# Substitutions in a four-helix minibinder against the plastid ribosomal protein uS17c

## Starting design and its modelled pose

The target was uS17c, a small ribosomal subunit protein from Magnoliopsida, the flowering plants; the sequence used may be one domain of it.

Target sequence: MKPVIGMVVSNKMQKSVVVAVDHLFHHKLYNRYVKRTSKFMAHDENNECNIGDRVRLDPSRPLSKRKHWVVAEILKKARIYVPPSAKSSESSTNA

The binder was a 93-residue minibinder with four helices.

Starting design: GDEERIEMLIFRSLYIIDMIQEEEDERIEERLERRLLRTLLRIKRLVKRANLSEKRKRKFVKLFDLIEEIQEKKEISPHIQMEIIESFSIIMN

This is the structural model for those sequences.
């Protein structure tokens, strides 16, 4: 099986990330290339992934209904500016 | 033509996979999986009836194997979803 590589687009849940995987298709009828993005939920045991990280996924036993992948490796970390208050208060939003 | 219809069904299948990935209601997800299988079967029937070269037909072999697996297991897991998408990439590119 070929490696599955994508970009983290969500890390809101504990130990879980959503990874966007892009595929390029040649739309021969219109002589255009179409980029198609599919999203897969993957396990991130140590909550190490941030939005924008490029990761490699390994197949896994079903960990939940949708989580059948595990983050095997972070290939490239995103540079993300995070204000100090957002970083320290992400779990403390209370209206 | 036949290639035009096949391409349309491939993109329809990709849209159905999107809906499956976003759906939380188990009954609706199951219905979407059945719709996906029916769409994949339409592709199979078109390819078998079409006057395609042997080289072109070989690009569909992975997809047909996946269809058989789906019919046996009666589910379309995230792994199978990825394999379907990759098979379409082979067919289209």
């Amino acid at each position: 099986m070929k490696p599955v590589i994508g970009m983290v687009v969500s890390n809101k849940m504990q130990k879980s990330v959503v990874v966007a995987v892009d595929h390029l298709f040649h739309h021969k009828l219109y002589n255009r290339y179409v980029k198609r993005t599919s999203k897969f939920m993957a396990h991130d045991e140590n909550n190490e992934c941030n939005i924008g990280d490029r990761v490699r996924l390994d197949p896994s036993r079903p960990l939940s209904k949708r989580k059948h992948w595990v983050v095997a490796e972070i290939l490239k970390k995103a540079r993300i500016y995070v204000p100090p208050s957002a970083k320290s208060s992400e779990s403390s939003t209370n209206a | 033509g036949d290639e035009e219809r096949i391409e349309m069904l491939i993109f329809r299948s990709l849209y159905i996979i999107d809906m499956i990935q976003e759906e939380e209601d188990e009954r609706i997800e199951e219905r979407l999986e059945r719709r996906l299988l029916r769409t994949l079967l339409r592709i199979k029937r078109l390819v078998k009836r079409a006057n395609l070269s042997e080289k072109r037909k070989r690009k569909f072999v992975k997809l047909f194997d996946l269809i058989e697996e789906i019919q046996e297991k009666k589910e379309i897991s995230p792994h199978i979803q990825m394999e379907i998408i990759e098979s379409f990439s082979i067919i289209m590119n």

Helices 1 and 4 formed most of the modelled interface. On helix 1, Glu7 hydrogen-bonded target His27, Phe11 packed against His27 and Val34, Leu14 covered Phe25 and Arg36, Asp18 formed a salt bridge with Arg36, and Gln21 reached Lys39. On helix 4, Met82 filled a pocket lined by target Val4, Val21, His23, Phe40 and Trp69, flanked by Pro78, His79 and Ile85. Glu29, on helix 2, paired with target Lys65. One blemish was binder Arg56, which sat near target Lys28, a like charge.

Structures and outcomes alike were computed: each verdict condenses how a structure prediction model saw the interface, and none is a laboratory measurement. Every mutant was compared with the running best, the most favored design up to that point.

## Gln21 to Pro

This mutant replaced Gln21, on helix 1, with proline. Predicted affinity fell, and the starting design remained the running best. The Gln21 side chain had hydrogen-bonded the backbone of target Lys39 and packed on that residue; Pro21 lost both contacts, keeping only a backbone hydrogen bond to Arg66. Proline has no side-chain amide, which probably accounts for part of the drop.

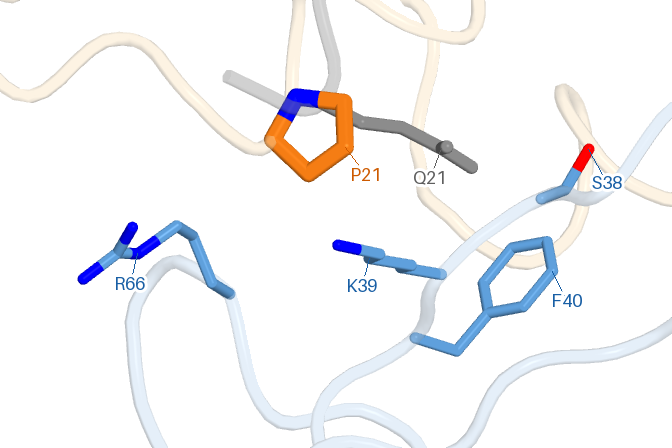
Gln21 to Pro, with the old side chain in gray, the new one in orange and target residues, including Lys39 and Arg66, in blue. Dashes in these pictures mark polar contacts in a single prediction; the text goes by what most predictions agree on, which may be fewer bonds.

## Glu7 to Arg and Ser77 to Gln

Here Glu7, on helix 1, became arginine and Ser77, in the loop before helix 4, became glutamine. The pair was strongly disfavored by the calculation and was not carried forward. Glu7 had bonded to target His27 and the backbone of Lys28, whereas Ser77 had only grazed His68. The model gave no reliable placement for the mutant, so its contacts cannot explain the result. Placing a positive arginine near Lys28 was a likely liability, though the two substitutions were not separated.

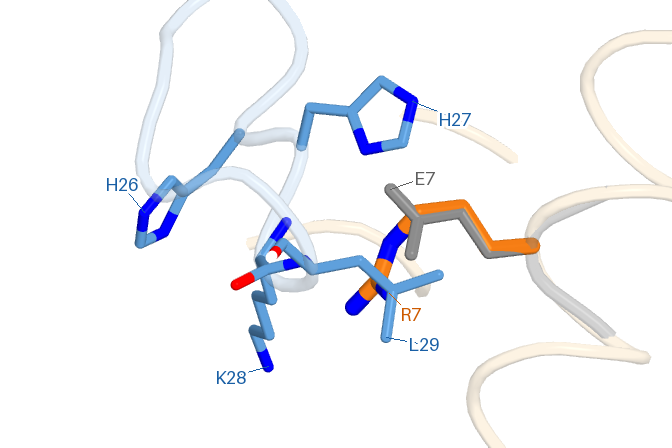
Glu7 to Arg, laid onto the earlier design's pose, near target His27 and Lys28.

## Gln21 to Trp and Pro78 to Ser

Gln21 was changed again, this time to tryptophan, together with Pro78 to serine at the start of helix 4. The modelled interface deteriorated, and the running best stood. Gln21 had served the Lys39 backbone, while Pro78 had packed on target Phe40 and His68. No dependable pose emerged to show what replaced those contacts. Tryptophan is bulky and lacks glutamine's amide, and serine offers less nonpolar surface than proline; either could have contributed.

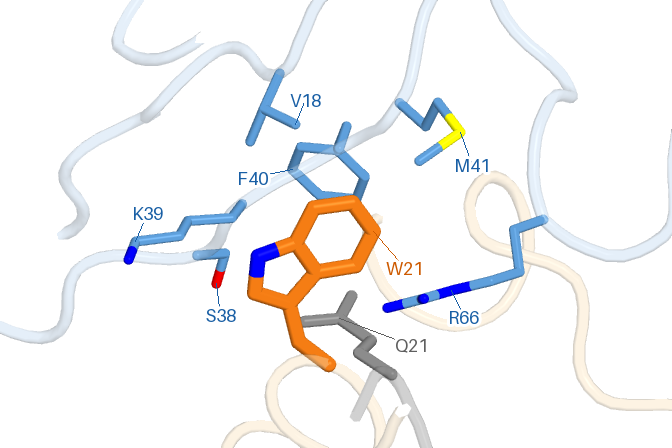
Gln21 to Trp, with target Lys39, Phe40 and Arg66 among the residues drawn.

## Ile85 to Asn

In this mutant, Ile85, midway along helix 4, became asparagine. Predicted affinity fell, so isoleucine was retained. Ile85 had packed on target His23. Asn85 still did so and added a hydrogen bond to Ser38, yet the prediction was poorer. The likely cost was the loss of a greasy side chain, which one extra polar contact did not repay.

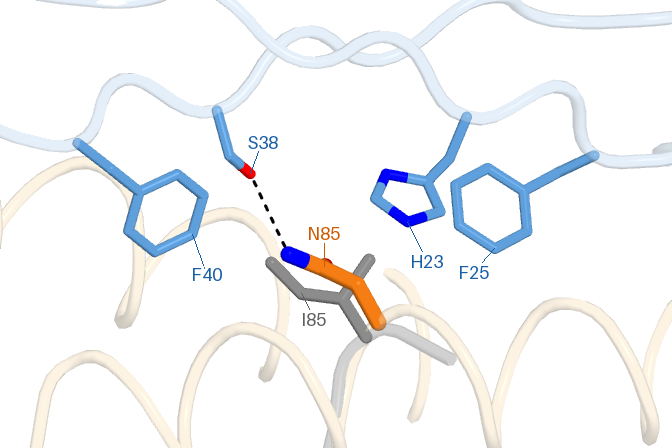
Ile85 to Asn, beside target His23 and Ser38.

## His79 to Phe and Met82 to Ile

Two neighbors on helix 4 changed together: His79 to phenylalanine and Met82 to isoleucine. The modelled interface deteriorated sharply, and neither change was kept. His79 had packed on target Pro59, His68 and Trp69 while hydrogen-bonding the His68 backbone; Met82 had filled the central pocket. The mutant's own pose was too uncertain to read. Phenylalanine cannot make the histidine's hydrogen bond, a plausible but unisolated part of the loss.

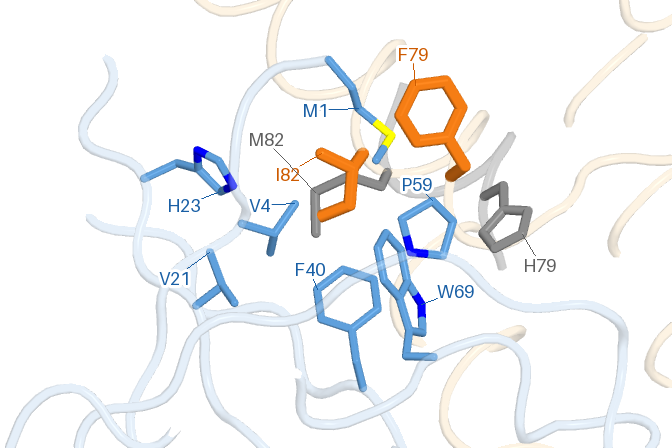
His79 to Phe and Met82 to Ile, around target Val21, His23, Phe40, Pro59 and Trp69.

## Pro78 to Phe and Ile85 to Tyr

Both substitutions enlarged helix 4 side chains: Pro78 to phenylalanine and Ile85 to tyrosine. Predicted affinity fell steeply, and the running best was unchanged. Pro78 had rested on Phe40 and His68, and Ile85 on His23. With no trustworthy placement for the mutant, the cause stayed open; two larger aromatic rings may simply have been too big for the space.

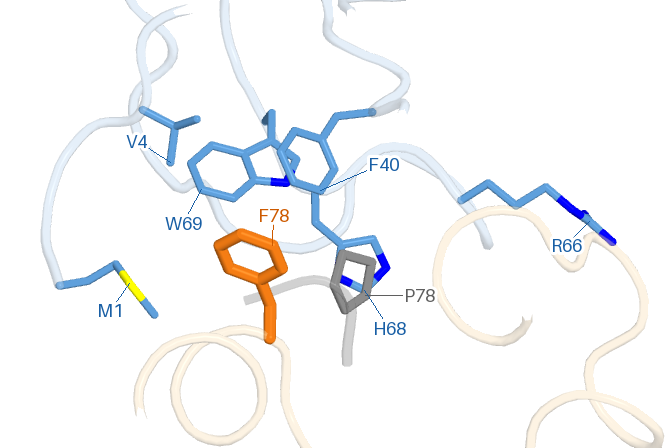
Pro78 to Phe, near target Phe40, His68 and Trp69.

## Leu14 to Asp and Met82 to Arg

This mutant put charge at two nonpolar positions, with Leu14 on helix 1 becoming aspartate and Met82 on helix 4 becoming arginine. It was heavily disfavored by the calculation and was dropped. Leu14 had packed on target Phe25 and Arg36, and Met82 on five residues of the central pocket. The model could not place the mutant reliably. Charged groups are poor substitutes for oily ones in such packing, which probably hurt, but the shares of the two changes are unknown.

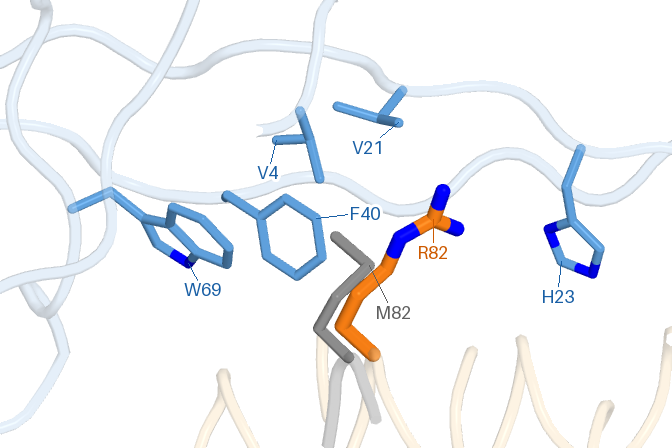
Met82 to Arg, in the pocket formed by target Val4, Val21, His23, Phe40 and Trp69.

## Tyr15 to Asp and Glu86 to Gln

Tyr15, on helix 1, became aspartate while Glu86, on helix 4, became glutamine. Predicted affinity rose, and this double mutant became the running best. Tyr15 had made only slight contact with target Arg36; Asp15 formed a salt bridge with it. Glu86 had brushed His23, whereas the Gln86 side chain hydrogen-bonded the backbone of Lys2. His79 shifted from His68 towards Met1, and Phe88 lost its packing on Phe25. Opposite charges at Arg36 probably helped, but the two substitutions were not tested apart.

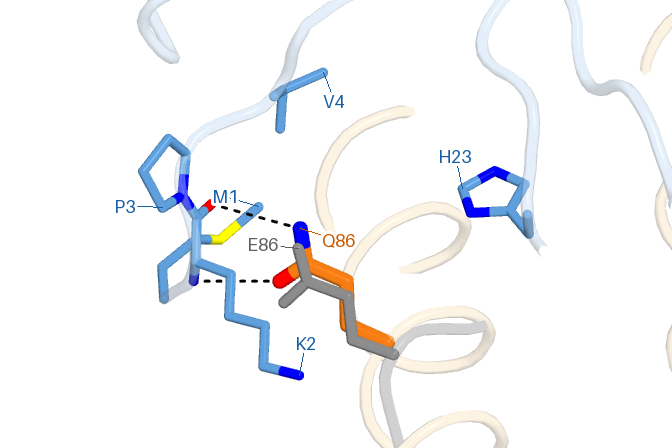
Glu86 to Gln, near target Lys2 and His23.

## Asn93 to Trp

At the binder's C-terminal end, Asn93 became tryptophan. The change was disfavored by the calculation, and asparagine stayed. The Asn93 side chain had hydrogen-bonded the backbones of target Leu24 and His26; Trp93 instead packed on His26 and Tyr33. The new aromatic contacts apparently did not make up for the lost hydrogen bonds.

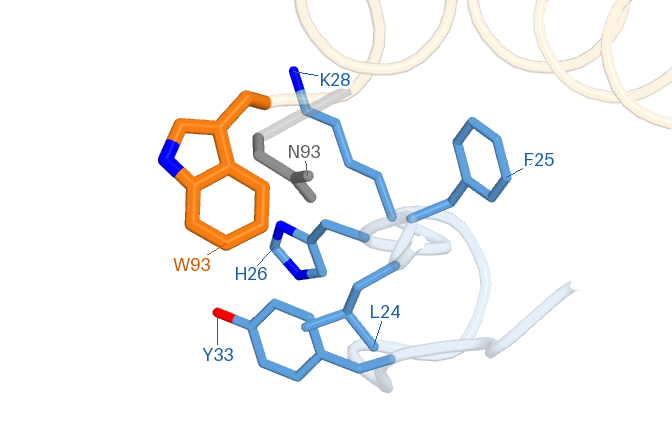
Asn93 to Trp, with target Leu24, His26 and Tyr33 among the residues drawn.

## Met82 to Phe

Met82 was now tested alone, as phenylalanine. Predicted affinity was essentially level, and the methionine version remained the running best. Phe82 kept the packing on target Val4, His23, Phe40 and Trp69 but lost Val21. Nearby, Gln21 gained packing on Lys39, while Pro78 lost Phe40 and Gln86 its bond to Lys2. A second large nonpolar side chain seems to have suited the pocket about as well.

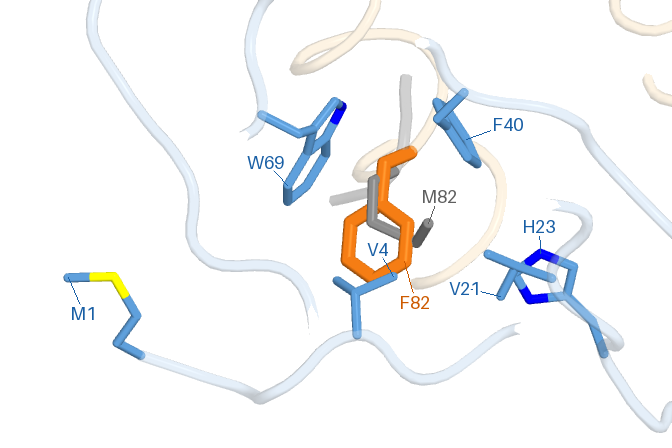
Met82 to Phe, among target Val4, Val21, His23, Phe40 and Trp69.

## Leu14 to Ile and Glu22 to Gln

On helix 1, Leu14 became isoleucine and Glu22 became glutamine. The modelled interface deteriorated, and neither substitution was carried forward. Ile14 still packed on target Phe25 and Arg36, just as leucine had. Glu22 had lain close to Lys39; Gln22 only skimmed Arg66. Asp18 also lost its salt bridge with Arg36, and His79 its packing on Met1. Giving up a negative charge beside a basic surface may have contributed.

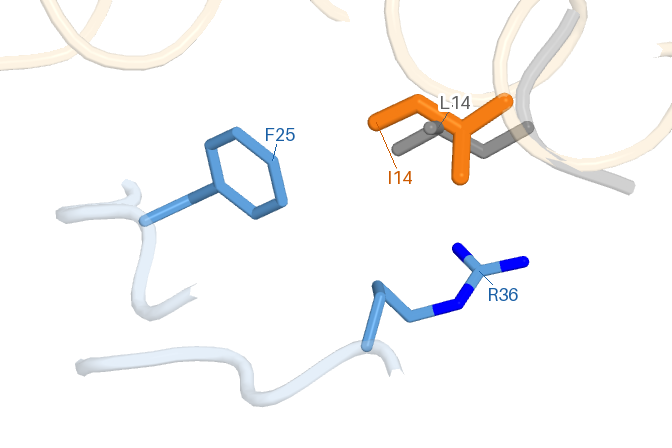
Leu14 to Ile, against target Phe25 and Arg36.

## Phe11 to Arg and Asn93 to Glu

Phe11, on helix 1, became arginine, and Asn93 became glutamate. Predicted affinity dropped a long way, leaving the running best in place. Phe11 had packed on target Phe25, His27 and Val34; Arg11 merely neared Arg36, a like charge. Glu93 lost the hydrogen bonds to the Leu24 and His26 backbones. The vanished aromatic packing was probably costly, although the pairing prevents a firm division of blame.

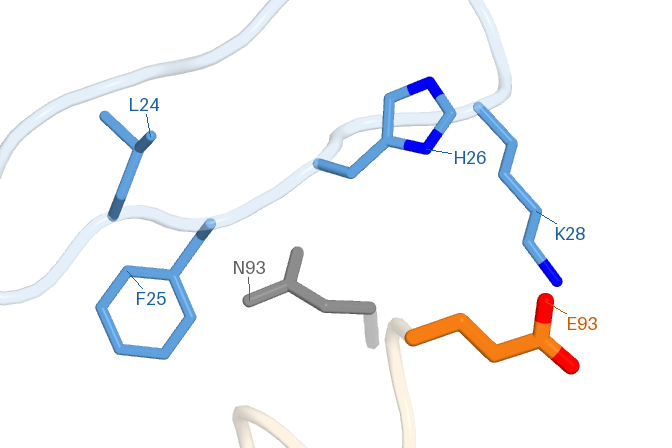
Asn93 to Glu, near target Leu24, His26 and Lys28.

## Asp18 to Glu

This single substitution lengthened an acidic side chain on helix 1, turning Asp18 into glutamate. It was favored by the calculation and became the new running best. Both residues formed a salt bridge with target Arg36, so the contact at position 18 looked unchanged. The visible differences were at His79, which gained hydrogen bonds to the backbones of Ser60 and His68 and packing on His68. Glutamate's extra length may have suited the pairing better, but the contacts do not settle it.

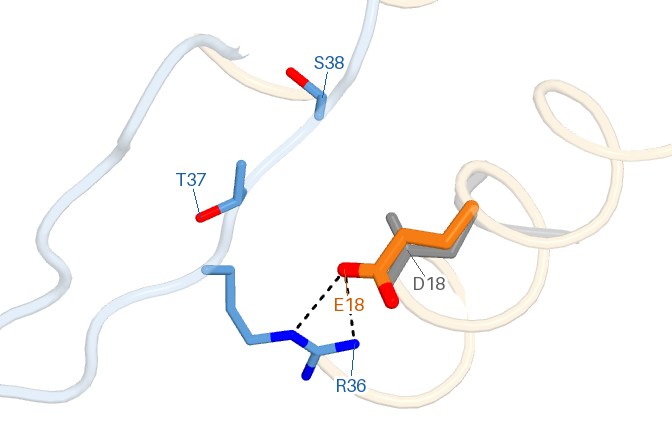
Asp18 to Glu, beside target Arg36.

## Glu18 to Lys and Gln81 to Met

The new Glu18 became lysine, and Gln81, on helix 4, became methionine. The modelled interface deteriorated badly, and both changes were discarded. Glu18 had bridged to target Arg36; Lys18 only grazed Thr37, and Leu14 lost its packing on Arg36. Residue 81 touched Phe40 lightly before and after. Reversing the charge opposite an arginine is the likelier problem, though the methionine was not tested separately.

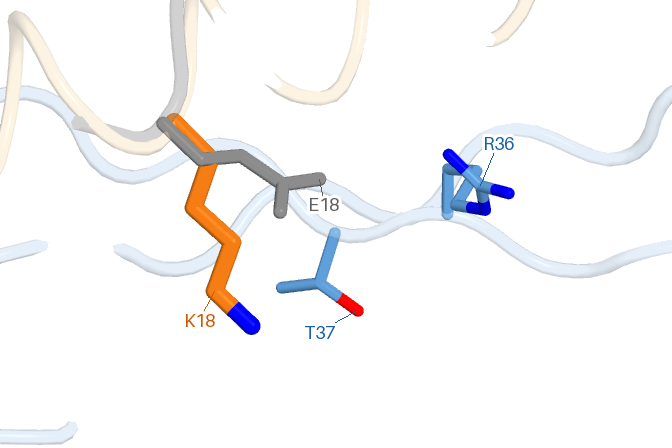
Glu18 to Lys, near target Arg36 and Thr37.

## Glu7 to Gln and Ser89 to Glu

Glu7, on helix 1, became glutamine, and Ser89, near the end of helix 4, became glutamate. Predicted affinity rose, and the pair was carried forward as the running best. Gln7 kept the hydrogen bond to target His27, packed on it and also bonded to the Lys28 backbone. Ser89 had barely met Leu24 and Phe25, whereas Glu89 formed a salt bridge with Lys2, hydrogen-bonded His23, and packed on His23 and Phe25. Binder Lys59 no longer crowded Lys28, but His79 lost two hydrogen bonds. The new charge pairing probably helped; the gain belongs to the pair.

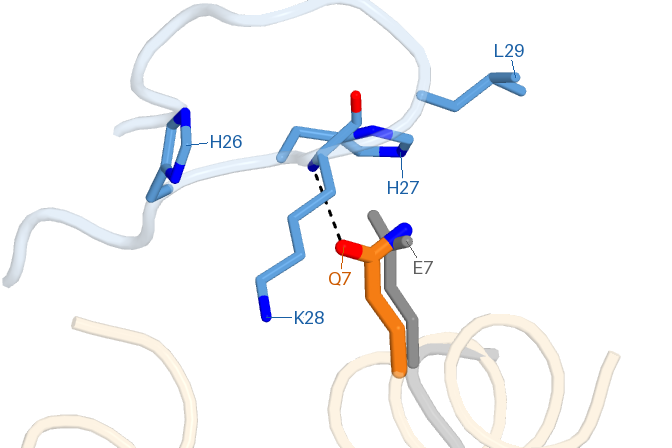
Glu7 to Gln, near target His27 and Lys28.

## Glu89 to Tyr

Glu89 was then changed by itself, to tyrosine. Predicted affinity fell far, so glutamate was kept. Tyr89 packed on target Leu24 but lost the salt bridge with Lys2 and every contact with His23 and Phe25. Neutral tyrosine cannot replace that charge pairing, which likely explains much of the decline.

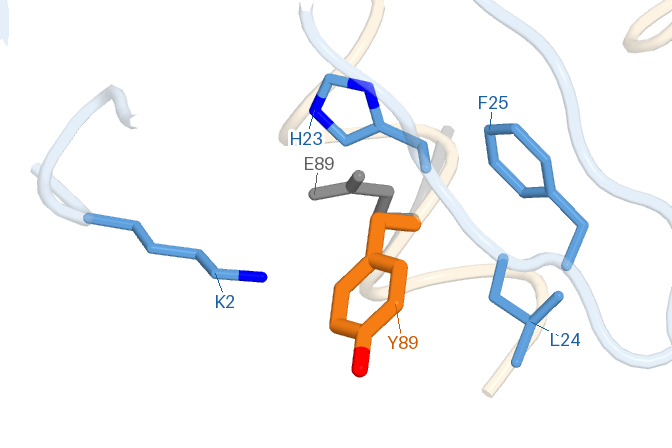
Glu89 to Tyr, with target Lys2, His23, Leu24 and Phe25.

## Ile20 to Val and Ile85 to Lys

Ile20, on helix 1, became valine, and Ile85 became lysine. The pair was strongly disfavored by the calculation, and both isoleucines stayed. Ile20 had scarcely touched target Arg66, and Val20 made no lasting contact. Lys85 still packed on His23 and hydrogen-bonded Ser38, but Gln21 lost its contacts with Ser38 and Lys39. As with asparagine, a polar group at position 85 probably cost more than its new hydrogen bond returned.

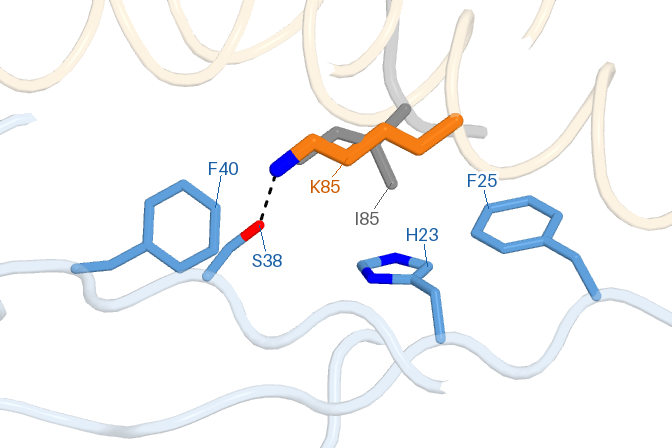
Ile85 to Lys, beside target His23 and Ser38.

## Glu26 to Ile and Phe88 to Leu

Glu26, on helix 2, became isoleucine, and Phe88, on helix 4, became leucine. Predicted affinity barely moved, and the running best was retained. Glu26 had only skirted target Lys65, and Ile26 made no steady contact; residue 88 touched Phe25 lightly either way. Positions with so little contact probably had little to lose.

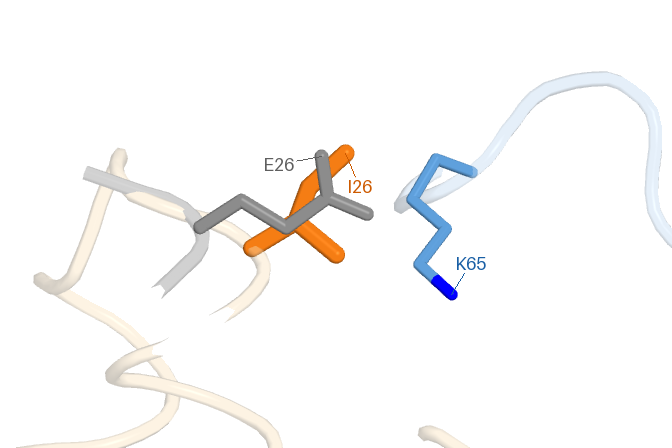
Glu26 to Ile, near target Lys65.

## The overall best design

The most favored design was the Glu7 to Gln and Ser89 to Glu mutant, which also carried Tyr15 to Asp, Asp18 to Glu and Glu86 to Gln. Its predicted affinity was far above that of the starting design.

Final design: GDEERIQMLIFRSLDIIEMIQEEEDERIEERLERRLLRTLLRIKRLVKRANLSEKRKRKFVKLFDLIEEIQEKKEISPHIQMEIIQSFEIIMN

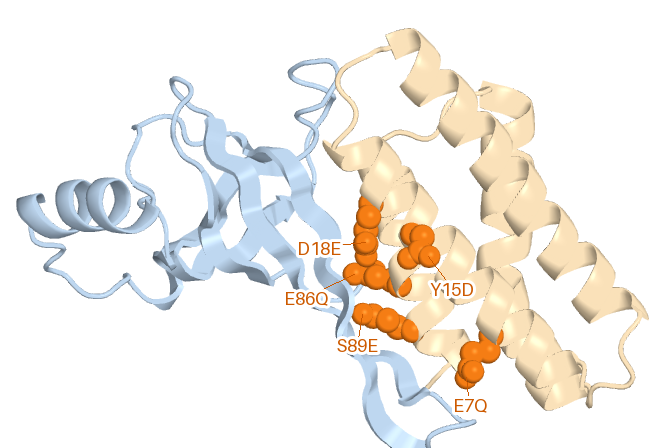
The whole final complex, with the target in pale blue, the binder in pale orange and the side chains that differ from the start as orange spheres.

## What this target wants from a binder

The predictions favor a binder that joins nonpolar packing to well-placed negative charge. Position 82 needs a large nonpolar side chain: methionine and phenylalanine scored alike, while isoleucine and arginine appeared only in failing pairs. Isoleucine suits position 85, where asparagine alone was worse. Phe11 and Leu14 carry the packing on helix 1, though their replacements were tested only in pairs.

Around target Arg36, acidic residues at 15 and 18 are favored, with glutamate preferred over aspartate at 18. Glutamate at 89 answers Lys2 and clearly outperformed tyrosine. Glutamine at 7 and 86 came through in successful pairs, so their separate worth is uncertain. Gln21 and Asn93 are best kept for their side-chain hydrogen bonds to the target's backbone.

What to avoid is positive charge facing the target's basic residues, polar groups in the greasy central patch, and aromatic bulk that displaces a specific hydrogen bond or salt bridge.